The target is a nuclear transport factor 2 family protein from Pseudomonadota.

Target sequence: MMEHARSLMTAATLLAASAVFMPQSAQAEAISPQADKQAVATANKAKVEAVLQAWMSGDGAALQPLLSDDIEWTITGNSVAAGTTKGREELMKKVLRPFGARFSQSKDRFRPRKILGIFADGDTVVANFDGAGIANNGLSYRNSYLWLLSMKDGKVVRATAFFDSIAFNELWDKVQPAMN

Starting minibinder sequence: STPEERAEARRLIEQIVEVAEEVMRKSKEAGGQAKFIRSAVKQEGQNLELEDLRALLRILRRALKEAEEADAAAS

This is the structural model for those sequences.
Amino acid sequence: MMEHARSLMTAATLLAASAVFMPQSAQAEAISPQADKQAVATANKAKVEAVLQAWMSGDGAALQPLLSDDIEWTITGNSVAAGTTKGREELMKKVLRPFGARFSQSKDRFRPRKILGIFADGDTVVANFDGAGIANNGLSYRNSYLWLLSMKDGKVVRATAFFDSIAFNELWDKVQPAMN
Amino acid sequence: STPEERAEARRLIEQIVEVAEEVMRKSKEAGGQAKFIRSAVKQEGQNLELEDLRALLRILRRALKEAEEADAAAS
């Protein structure tokens, strides 16, 4: 434990040496291609995490602003929603609104319940989470998600979504979306 | 995609499966996620971009390294 605090002391010693040694050179050398990729990955991870956290807290509208207008969203597997949807509006119309409308009359709407992991490397984010909700007819819907996201300028421009098709099809078949 | 890109995708998919299986053996915490990734890549890996396959492989290798470091720290 205190060995990691000594690591902080060592880091502070190096910072002091760096300040004396390379005040302007450190500024000139500060950014390598690898450090830039890590900074981008850190920012992308934080943005996706913030959206999932907001959604977990009950903000059902948190996802939409993360998606670019021209997003290509691919749902894998063999559910009724499987395939590639081009454009945010088309994804909203075909998938996200009808999905949300199946929970809109419930006191316990669908949301992520546990973030299992969010990993980022450069412009790629992998988000793994469990989600659940009580649908309009009382059906307990649960699923596990893996989202493979390509980021650009803080938005998702391409996504591949993996989830259990059997659970999704049960929801789709047994629950009517609210048309009101 | 070019023949070279398809060959690279096949190599990356094989590596992802191998590393995922190793993570499954060595890490209770990451094993379920590794199993999920392995299944997804076996089914749909040829439809993924090379950069996405590379990112999945790096994520799995990081998980494996962390599992091996946890074993070393327990010694």
């Amino acid at each position: 434990m205190m060995e990691h605090a000594r690591s902080l002391m060592t880091a502070a010693t190096l910072l002091a040496a760096s300040a004396v040694f390379m005040p302007q050179s450190a500024q000139a050398e500060a950014i390598s291609p690898q450090a830039d990729k890590q900074a981008v990955a850190t920012a992308n991870k934080a943005k996706v995490e913030a959206v999932l956290q907001a959604w977990m807290s009950g903000d059902g509208a948190a996802l939409q602003p993360l998606l670019s207008d021209d997003i290509e969203w691919t749902i894998t597997g063999n559910s009724v929603a499987a395939g590639t949807t081009k454009g945010r509006e088309e994804l909203m119309k075909k998938v996200l609104r009808p999905f949300g409308a199946r929970f809109s009359q419930s006191k316990d709407r669908f949301r992520p319940r546990k973030i299992l992991g969010i990993f980022a490397d450069g412009d790629t984010v992998v988000a793994n989470f469990d989600g659940a909700g009580i649908a309009n007819n009382g059906l307990s819907y649960r699923n596990s998600y893996l989202w493979l996201l390509s980021m650009k300028d803080g938005k998702v421009v391409r996504a591949t979504a993996f989830f259990d098709s059997i659970a999704f099809n049960e929801l789709w078949d047994k629950v009517q979306p609210a048309m009101n | 995609s070019t023949p070279e890109e398809r060959a690279e995708a096949r190599r990356l998919i094989e590596q992802i499966v191998e590393v995922a299986e190793e993570v499954m053996r060595k890490s209770k915490e990451a094993g379920g996620q590794a199993k999920f990734i392995r299944s997804a890549v076996k089914q749909e890996g040829q439809n993924l971009e090379l950069e996405d396959l590379r990112a999945l492989l790096r994520i799995l290798r990081r998980a494996l390294k962390e599992a091996e470091e946890a074993d070393a720290a327990a010694s």

All structures here are computed rather than measured, so every effect on binding is a prediction.

## Design 1: I37K

What happens when I37K puts a lysine in the binder's second helix? The substitution is predicted to impair binding severely. I37 rests against target L146, whereas the lysine variant cannot be placed on the target with any certainty. The likely reason is that a charged side chain is costly to bury against a hydrophobic one. The starting design remains the reference, the best so far, on which each new design is built and against which it is judged.

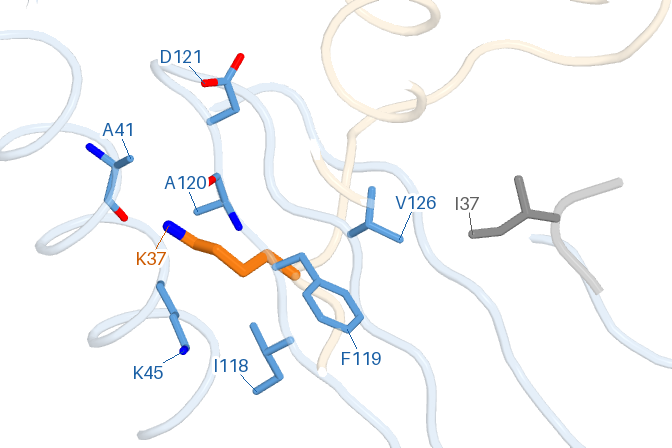
I37K is overlaid on the earlier pose near target I118, F119 and V126, with the old side chain gray, the new one orange and target residues blue. Here and below, any dashes link polar atoms that lie close in one sampled model; the text follows the consensus of the predictions, so the two can differ.

## Design 2: L56W

How does the binder's third helix respond to a larger hydrophobic residue, with L56W? The modelled interface deteriorates sharply. L56 lies against V126 and L148 on the target's strands, and with tryptophan no reliable binding mode emerges. The indole ring is probably too bulky for the space that leucine fills, and the reference keeps L56.

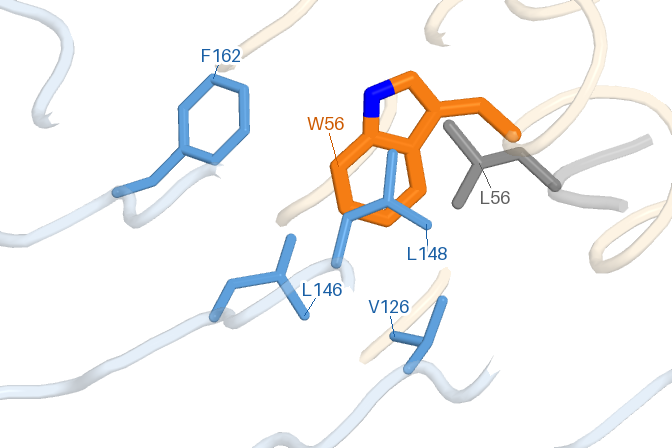
L56W is shown with target V126, L146, L148 and F162.

## Design 3: S39W

And what does tryptophan do in the second helix, as S39W? It is predicted to improve binding greatly. S39 has no stable contact with the target, while W39 reaches target F162, and binder I59 gains a contact with target D121. A large ring plausibly extends the hydrophobic cluster that binder F36 and A40 already form around F162. This design becomes the reference.

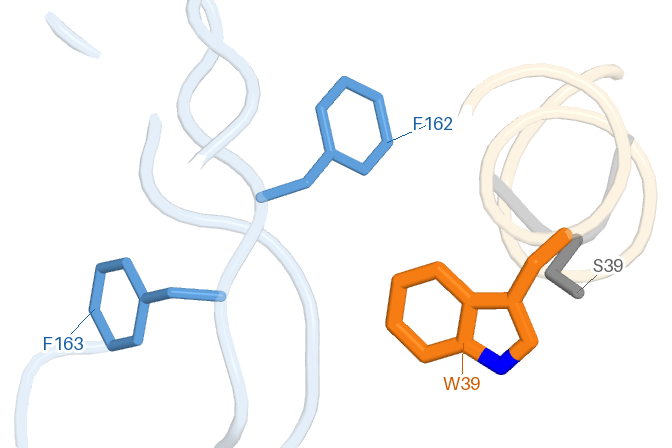
S39W is shown with target F162 and F163.

## Design 4: D52T

What follows when D52T removes a negative charge from the third helix? The substitution is predicted to be beneficial. D52 touches target L148 and forms a salt bridge with target R158, whereas T52 only grazes target T124 and S150.

Elsewhere, binder E49 takes over the salt bridge to R158, binder Q33 gains a hydrogen bond to target N128, and binder A55 meets target D121. The benefit may therefore come more from these adjustments than from threonine's own contacts. D52T joins S39W in the reference.

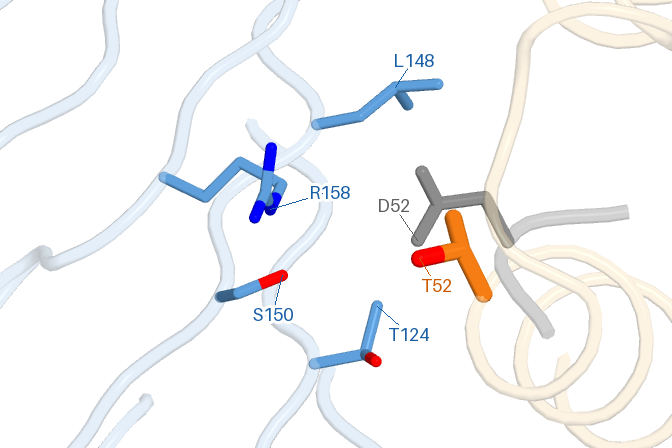
D52T is shown with target T124, L148, S150 and R158.

## Design 5: E69N

Does E69N, near the end of the third helix, make a difference? It is predicted to be neutral. Neither glutamate nor asparagine holds a contact with the target, which suggests that the charge is dispensable when another polar residue takes its place. The reference keeps E69.

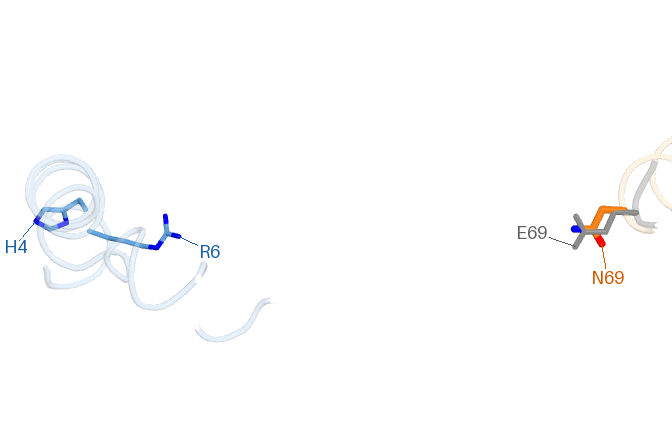
E69N is shown with target H4 and R6.

## Design 6: L56A

Back at binder position 56, what does a smaller side chain do, with L56A? This is predicted to be strongly deleterious. In the reference, L56 sits against target L148, but the alanine variant finds no dependable placement. With tryptophan also disfavored, the position seems to need a hydrophobic side chain of about leucine's size, and alanine probably leaves a gap. L56 stays.

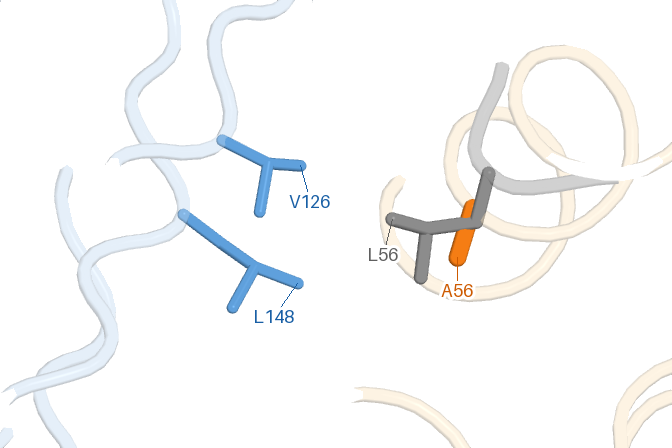
L56A is shown with target V126 and L148.

## Design 7: E69M

What if the third helix takes a methionine, through E69M? The modelled interface deteriorates markedly, and the substitution is dropped. Like glutamate, M69 makes no lasting target contact, yet the binder shifts position. Its W39 and E44 lose target F162, and its Q33 loses the hydrogen bond to target N128.

New contacts form from binder L48 to target F162, T52 to L148 and R58 to T124, but apparently do not compensate. The contacts at position 69 do not explain the shift.

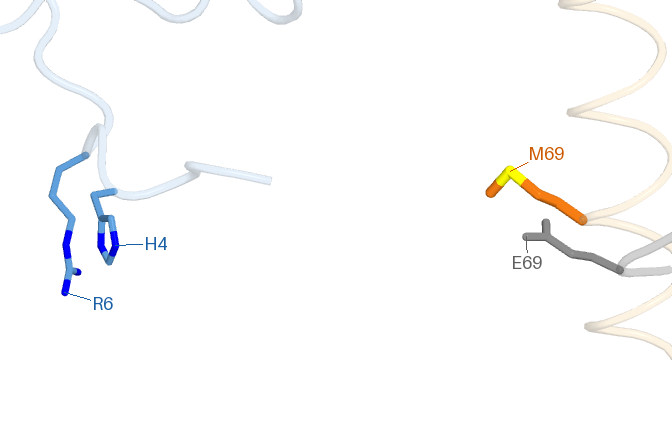
E69M is shown with target H4 and R6.

## Design 8: E69Y

How does an aromatic ring fare at the same position, with E69Y? It too is predicted to impair binding severely. Y69 has no consistent partner on the target, and the binder again shifts, losing the same contacts as with methionine. Binder I37, L48 and T52 now meet target L146, F162 and L148, respectively.

Since asparagine is tolerated, the trouble may be added hydrophobic bulk rather than lost charge, although the mechanism is unclear. E69 is retained.

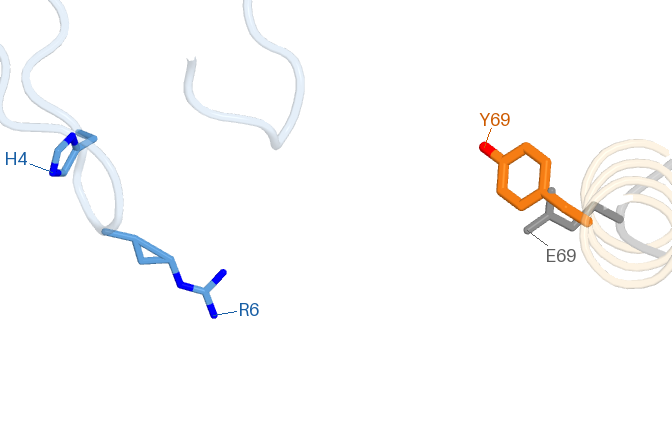
E69Y is shown with target H4 and R6.

## Design 9: W39F

What comes of exchanging one aromatic residue for another in the second helix, with W39F? The exchange is predicted to be neutral. W39 leans on target F162, while F39 has no persistent target contact. That contact alone therefore cannot readily explain tryptophan's advantage over serine. Perhaps either aromatic residue also supports the helix better. The reference keeps W39.

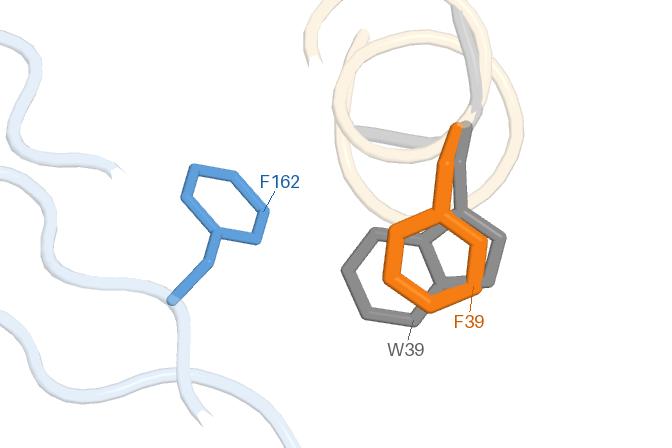
W39F is shown with target F162.

## Design 10: A72F

Does it matter if A72F adds a ring near the binder's C terminus? The modelled interface is essentially unchanged. Neither alanine nor phenylalanine engages the target from this end of the third helix, so the added surface presumably has nothing to bind. The substitution is not carried forward.

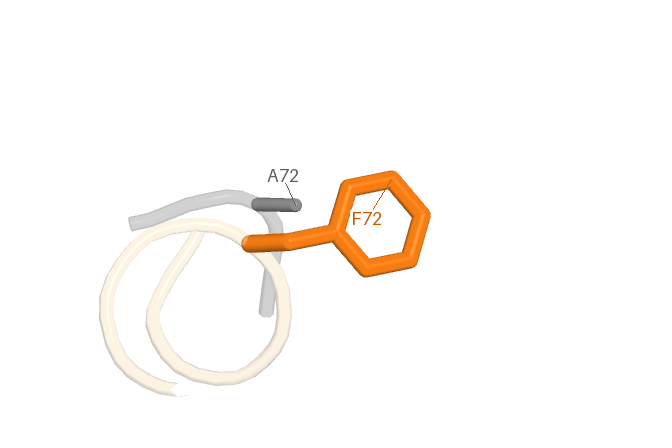
A72F is shown with no target residue close enough to draw.

## Design 11: Q33T

What happens when Q33T shortens a polar side chain in the second helix? The modelled interface improves. Q33 touches target G117, F119 and N128, and hydrogen bonds to both N128 and the backbone of target L116. T33 gives up L116 and G117 but keeps F119 and N128, including the hydrogen bond to the latter.

Meanwhile, binder A30 gains a contact with target F119, and binder I37 regains target L146. The shorter side chain may let the helix settle more snugly against the strands. Q33T enters the reference.

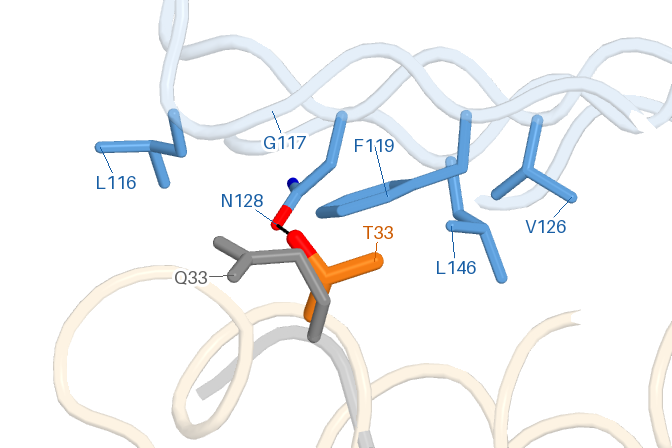
Q33T is shown with target L116, G117, F119, N128 and L146.

## Design 12: G32D

Next door in the same helix, what is the effect of G32D? It is predicted to be neutral. G32 only brushes target N128, while D32 lies against target L116. A carboxylate is a poor partner for leucine, which may be why the new contact brings no net gain. G32 stays.

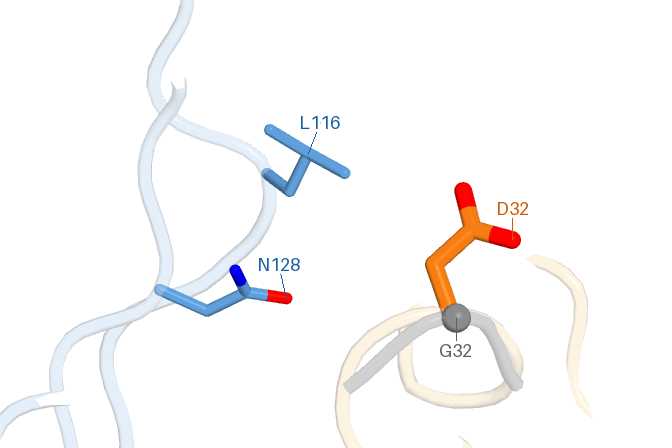
G32D is shown with target L116 and N128.

## Design 13: E29Q

What about E29Q, which turns an acid into an amide in the loop before the second helix? Binding is predicted to stay about the same. Both side chains make only glancing contact with target L116 and F119, so the charge seems to matter little at this edge. The reference retains E29.

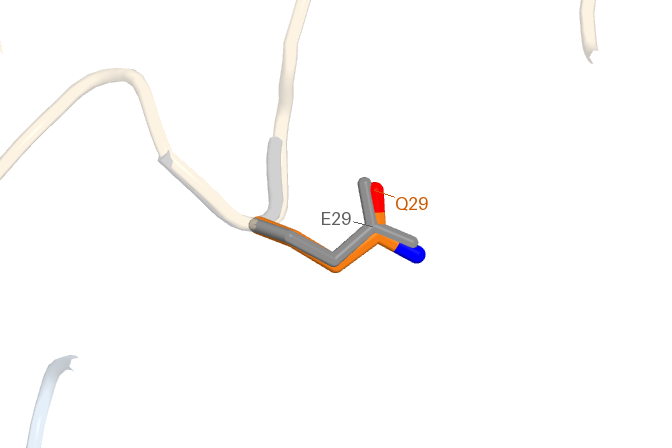
E29Q is shown with no target residues drawn.

## Design 14: R62S

How does the third helix take the loss of a positive charge, through R62S? The modelled interface neither improves nor deteriorates appreciably. Neither arginine nor serine maintains a target contact, so there is probably little at the interface to lose. R62 is kept.

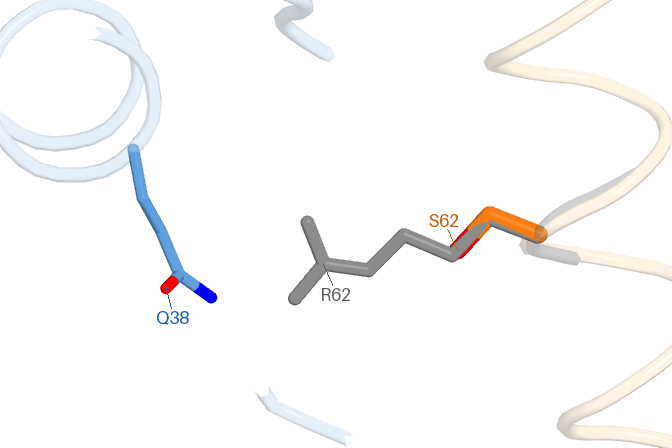
R62S is shown with target Q38.

## Design 15: E44A

What results from trimming a side chain in the second helix, with E44A? The substitution is predicted to be neutral. E44 lies against target T76 and F162 without forming a salt bridge, and A44 keeps only F162. This suggests that the charge and the reach to T76 add little. The reference is unchanged.

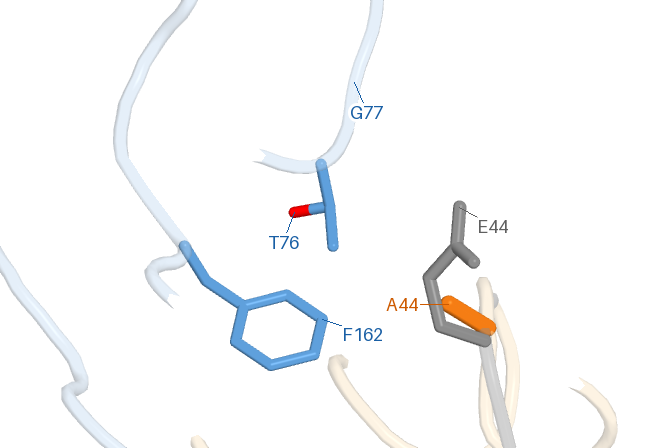
E44A is shown with target T76, G77 and F162.

## What the target asks of a binder

The best design overall is design 11, which carries Q33T, S39W and D52T and is predicted to bind far better than the start.

Final sequence: STPEERAEARRLIEQIVEVAEEVMRKSKEAGGTAKFIRWAVKQEGQNLELETLRALLRILRRALKEAEEADAAAS

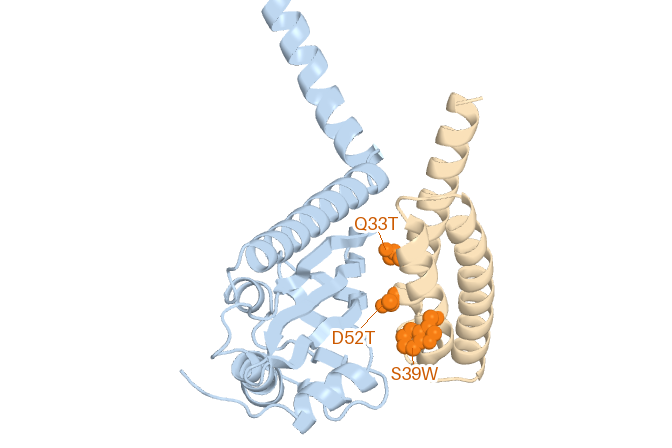
The final complex is shown with the target pale blue, the binder pale orange and the side chains that differ from the start as orange spheres.

The predictions favor a binder that covers the target's hydrophobic strands with its second and third helices. In the second helix, F36, I37 and A40 cover the region around target L146 and F162. An aromatic residue, tryptophan or phenylalanine, is favored at position 39, and a compact threonine at position 33 meets target F119 while hydrogen bonding to N128. Binder L48 and a leucine-sized residue at position 56 cover target L148, and binder I59 reaches F119. The roles of F36, A40, L48 and I59 rest on modelled contacts alone, as none is substituted.

Salt bridges flank this patch, from binder E49 to target R158 and from binder R58 to target D121, and threonine is preferred to aspartate at binder position 52. Binder positions 29, 32, 44, 62 and 72 each tolerate the one substitution tried.

The predictions disfavor lysine at binder position 37, a much larger or smaller residue at 56, and methionine or tyrosine at 69, where glutamate or asparagine is preferred even without a lasting target contact.